# Editing a nanobody against a bacterial ATPase domain

The target is a histidine kinase/HSP90-like ATPase domain-containing protein from unclassified Eubacteriales.

Target sequence: MSNNTIKLSLPLNPAYVSTIRLTSSSISERMNFNVSEVEDIKTAISETATYIINSCNPQHCSSFDVTFKMEAEKLFVDILIPTACSDFLESQDNMSLIMIKGCMNEFKVDKDKLNNVTNIHLMKLKG

Starting nanobody, numbered sequentially: QVQLVESGGGLVQPGGSLRLSCAASGSSFNVIARGWYRQAPGKQRELVAHIFINGKTYYADSVKGRFTISRDNAKNTVYLQMNSLKPEDTAVYYCNEVSPYYDDYGGYRGLKVNSWGQGTQVTVSS

Every structure and outcome here is a computed prediction, not a measurement.

## 1. F52S and Y102F

The binder's F52, in CDR2, rests against target I98, M99 and G102, while Y102, in CDR3, hydrogen-bonds to target R21. Do these edits raise, lower or preserve predicted binding?

They lower it. S52 makes no lasting contact, and F102 touches target R21 without the bond. Lost hydrophobic cover is a plausible cause, but either edit could be responsible.

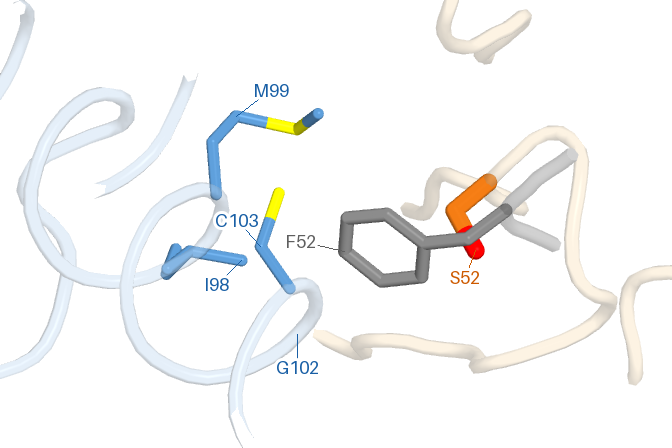
F52S beside target I98, M99 and G102, with the old side chain gray, the new one orange and target residues blue. Each close-up shows one of several predicted models, with close polar atoms joined by dashes; only those that persist from model to model count as bonds in the text.

## 2. Y108G

In CDR3, Y108 lies against target V17, R21, S46 and E47, hydrogen-bonding to E47. Is Y108G a predicted gain, loss or wash?

A large loss, with no reliable placement of the binder. Glycine has no side chain, so the edit probably removes an anchor.

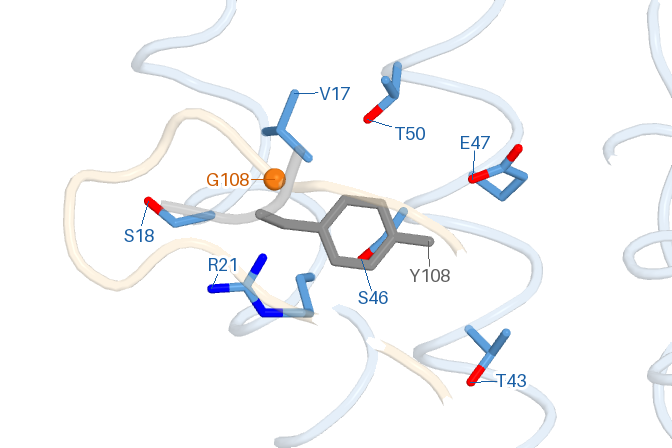
Y108G among target V17, R21, S46 and E47.

## 3. I32M and L111F

I32, in CDR1, touches target T43. L111, in CDR3, meets target T43, E47 and M99, and its backbone hydrogen-bonds to E47. Do these edits give better predicted affinity?

No, far poorer, and the binding arrangement becomes uncertain. Phenylalanine may crowd the site, though its effect cannot be separated from methionine's.

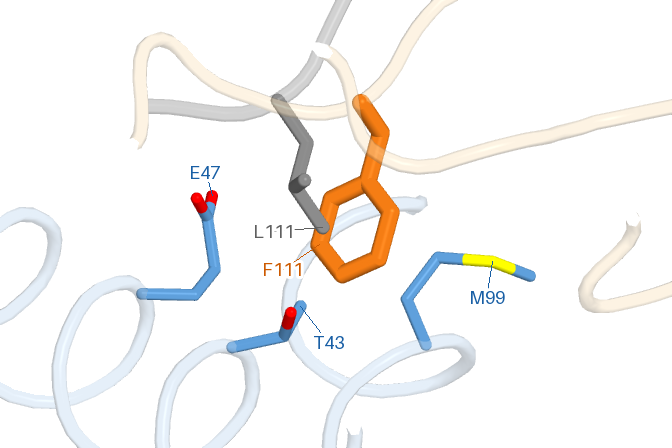
L111F beside target T43, E47 and M99.

## 4. I53S

I53, in CDR2, has no consistent contact with the target. Does I53S raise, lower or preserve modelled binding?

It raises it, and this variant becomes the working design. S53 only grazes target S36 and D40. Elsewhere, binder N30 reaches target E39 and binder I32 reaches target C103, while contacts with target R21 rearrange. A small polar residue may suit this polar edge, but its own contacts explain little.

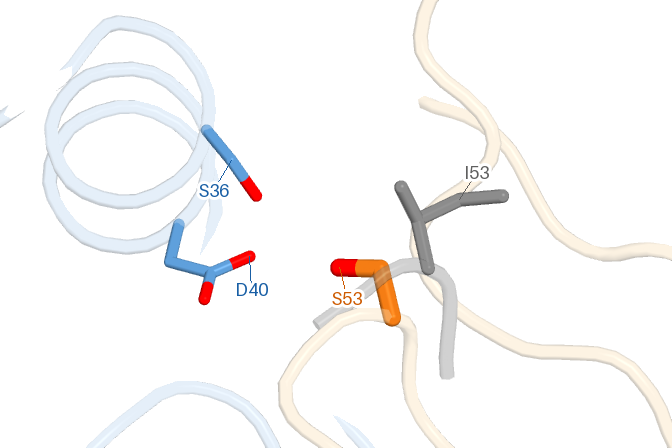
I53S near target S36 and D40.

## 5. S53K

That serine just brushes target S36 and D40. Should we expect a gain, loss or wash from S53K?

A predicted wash, so serine stays. Lysine finds no stable partner, despite the acidic target D40 nearby. Perhaps shedding isoleucine matters more than which polar residue replaces it.

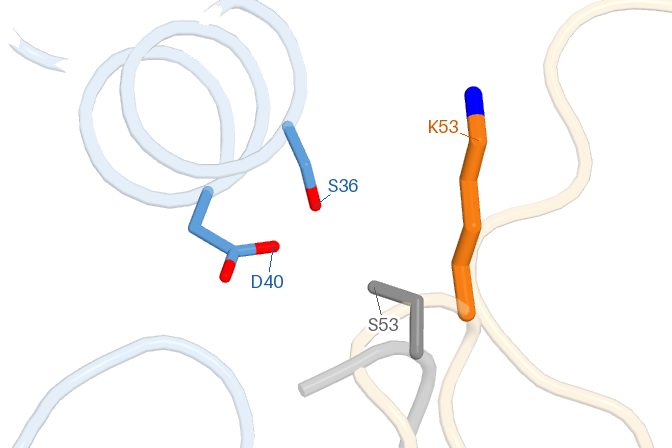
S53K near target S36 and D40.

## 6. G106I and Y108F

In CDR3, the G106 backbone hydrogen-bonds to target R21. Y108 contacts target V17, S46 and T50 and bonds to E47. Does this pair improve on the working design's predicted affinity?

No, it is poorer. I106 touches target P14 and F108 keeps most ring contacts, but both hydrogen bonds disappear. Either loss could matter.

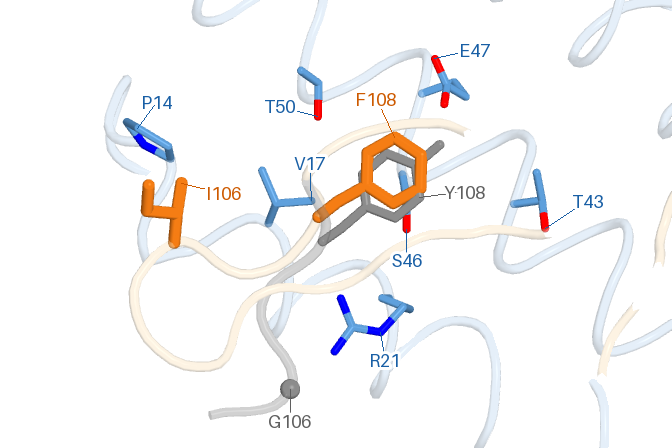
G106I and Y108F with target P14, V17, R21, S46 and E47.

## 7. N54R and G110F

N54, in CDR2, hydrogen-bonds to the backbone of target G102, and G110, in CDR3, skims target E47. Does computed binding rise, fall or hold?

It falls sharply, leaving no trustworthy model of the complex. Both replacements are bulkier, and either may lack room.

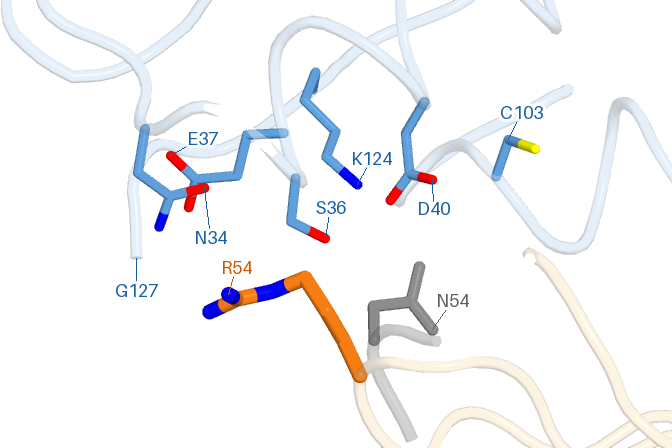
N54R near target E37, D40, C103 and K124.

## 8. Y108K

Binder Y108 sets its ring against target V17, S46, E47 and T50 and bonds to E47. With a positive lysine there, is the prediction a gain, loss or wash?

A loss. K108 forms no persistent contact, even with the negative target E47. Opposite charge apparently cannot replace a fitted ring.

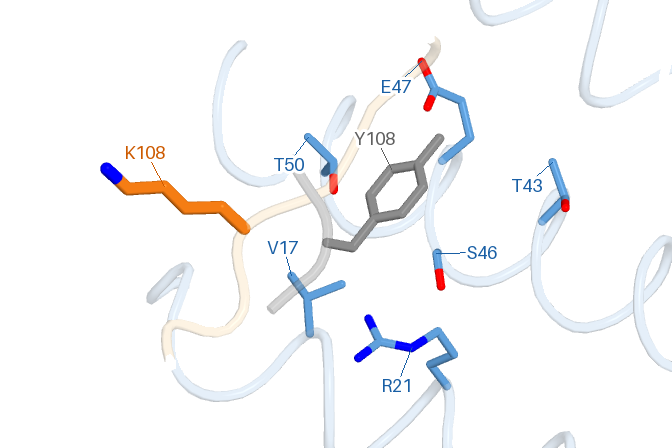
Y108K among target V17, S46, E47 and T50.

## 9. Y102R

In the working design, Y102 leans on target R21. Does Y102R bring better expected affinity?

No, much poorer. R102 puts its positive charge close to that of target R21, and binder G106 loses its bond to the same residue. Repulsion is the likely reason.

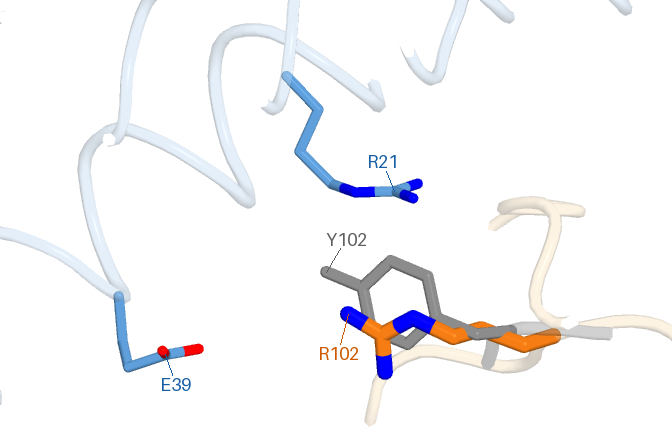
Y102R beside target R21 and E39.

## 10. K56W and L111Y

K56, in CDR2, hydrogen-bonds to the target backbone at K101 and M104. Binder L111 sits against target E47 and M99. Do two aromatic replacements raise, lower or preserve predicted binding?

They lower it greatly, and the binder cannot be placed with confidence. Both variants with a ring at 111 fare badly, suggesting limited space, but neither isolates that edit.

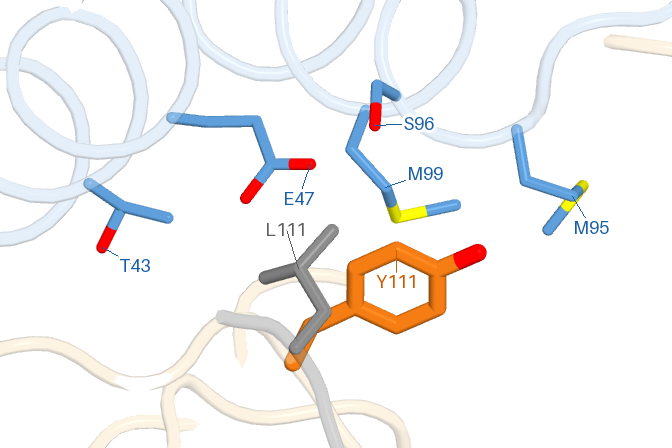
L111Y near target E47, M95 and M99.

## 11. Y58S

Y58, in CDR2, rests on target I98. Gain, loss or wash for Y58S?

The prediction is a wash, and tyrosine stays. S58 hardly reaches target I98, so this ring seems dispensable, although new CDR3 hydrogen bonds to target S18 and R21 may compensate.

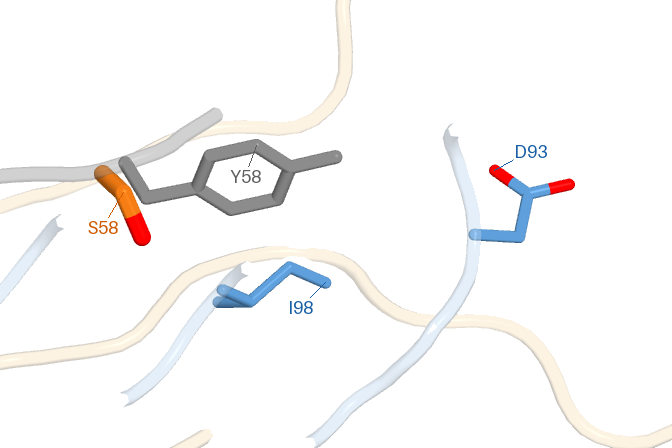
Y58S beside target D93 and I98.

## 12. Y108N

Binder Y108 covers target V17, S46 and T50 while hydrogen-bonding to E47. Does asparagine, also capable of hydrogen bonds, give better modelled affinity?

No, poorer. N108 only brushes target P14. It is probably too short to reproduce either the bond or the ring's broad contact.

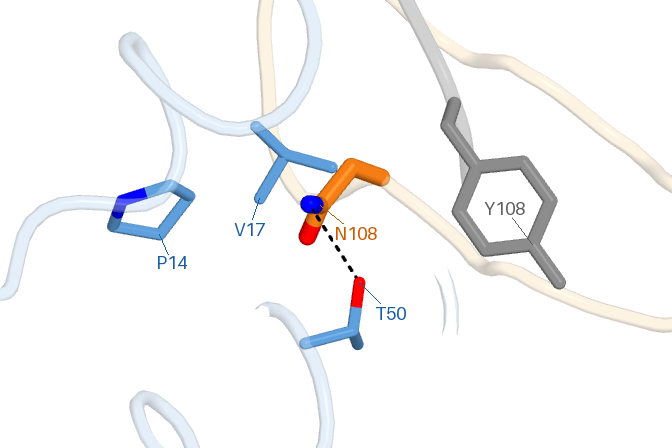
Y108N with target P14, V17 and T50, the old binder laid onto the new pose.

## 13. I32L and K56N

Binder I32 now contacts target T43, M99 and C103, while binder K56 bonds to the target backbone at K101 and M104. Is predicted binding raised, lowered or preserved?

Raised, and both edits join I53S in the working design. L32 keeps only target M99. N56 bonds to the backbone of target G102 and M104 and nestles against G102. An amide, which both donates and accepts hydrogen bonds, may suit this exposed backbone, but neither edit can be credited alone.

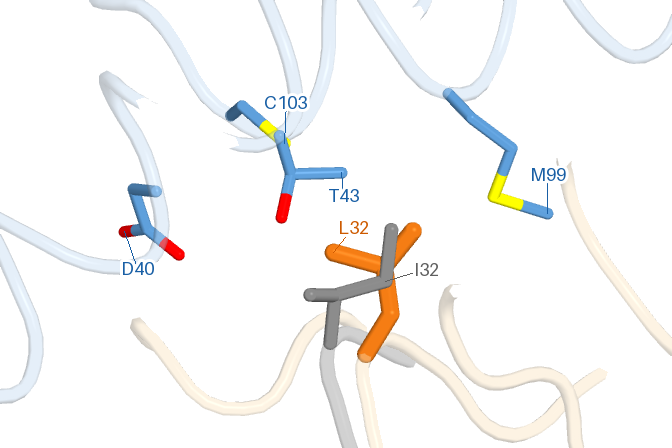
I32L among target T43, M99 and C103.

## 14. Y108A

Binder Y108 still touches target V17, S46, E47 and T50, with its bond to E47 intact. Is Y108A a computed gain, loss or wash?

A heavy loss, with no dependable binding geometry. A methyl group presumably leaves most of the ring's space empty, much as glycine does.

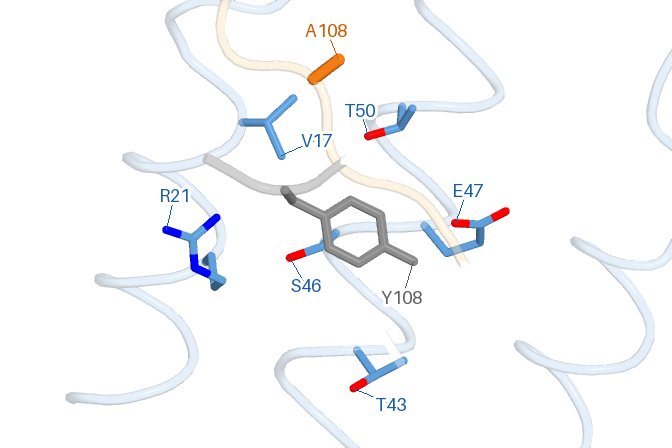
Y108A with target V17, S46, E47 and T50, the variant laid onto the earlier design's pose.

## 15. A33D and Y102F

A33, in CDR1, lightly touches target M99, and binder Y102 lies against target R21. Does this variant have better predicted affinity than the working design?

No, far poorer, and the complex is too uncertain to read contacts from. Burying a charge beside methionine could be costly. However, Y102F appears in two weaker variants and never alone, so it may contribute.

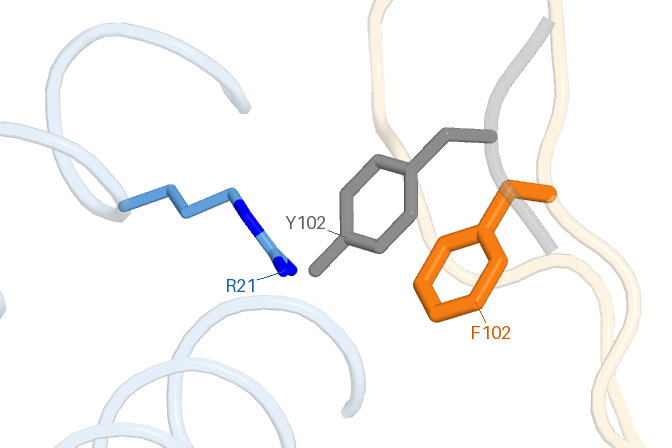
Y102F beside target R21.

## 16. P100R

P100, in CDR3, makes only glancing contact with target T43. Does P100R raise, lower or preserve modelled binding?

It raises it, and the edit is kept. R100 lies along target E39, forms a salt bridge with D40 and hydrogen-bonds to T43. Binder Y102 leaves target R21 to bond with E39. Arginine's reach and charge probably suit this acidic stretch of helix.

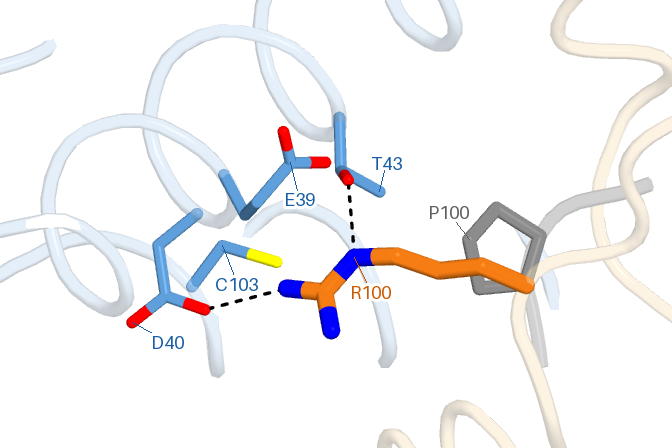
P100R beside target E39, D40 and T43.

## What this target wants

The best design carries I32L, I53S, K56N and P100R, and is predicted to bind far better than the start.

Final sequence: QVQLVESGGGLVQPGGSLRLSCAASGSSFNVLARGWYRQAPGKQRELVAHIFSNGNTYYADSVKGRFTISRDNAKNTVYLQMNSLKPEDTAVYYCNEVSRYYDDYGGYRGLKVNSWGQGTQVTVSS

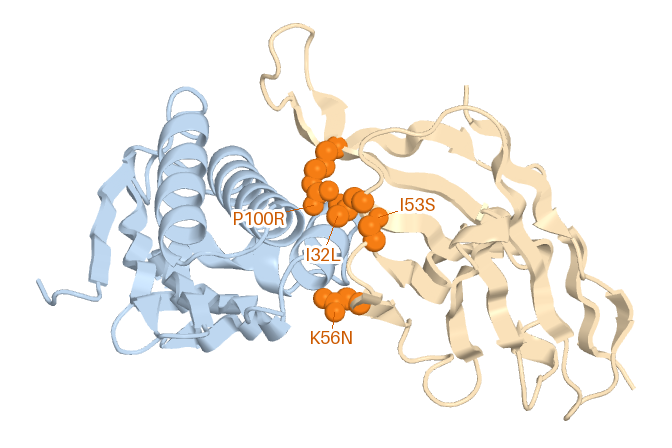
The final complex, with the target pale blue, the binder pale orange and side chains that differ from the start as orange spheres.

The predictions most clearly favor tyrosine at binder position 108, with its ring against target R21, S46 and E47 and a hydrogen bond to E47. Every variant replacing it does worse, those with glycine or alanine most of all.

They also favor largely hydrophobic cover over target M95, I98, M99 and C103, supplied by binder L32, A33, H50, F52, V98 and L111, with framework Y37 and L47. This rests on modelled contacts and paired edits rather than isolated changes. Binder Y58 also touches this patch but tolerates serine.

Around that cover, the favored binder residues are polar: arginine at 100 facing target E39 and D40, serine or lysine rather than isoleucine at 53, and asparagines at 54 and 56 bonding to the target backbone around G102.

The predictions disfavor arginine at binder 102, near target R21. Less certainly, because the edits come in pairs, they discourage serine at 52, aspartate at 33, phenylalanine at 102, rings at 111 and added bulk at 54, 56, 106 or 110.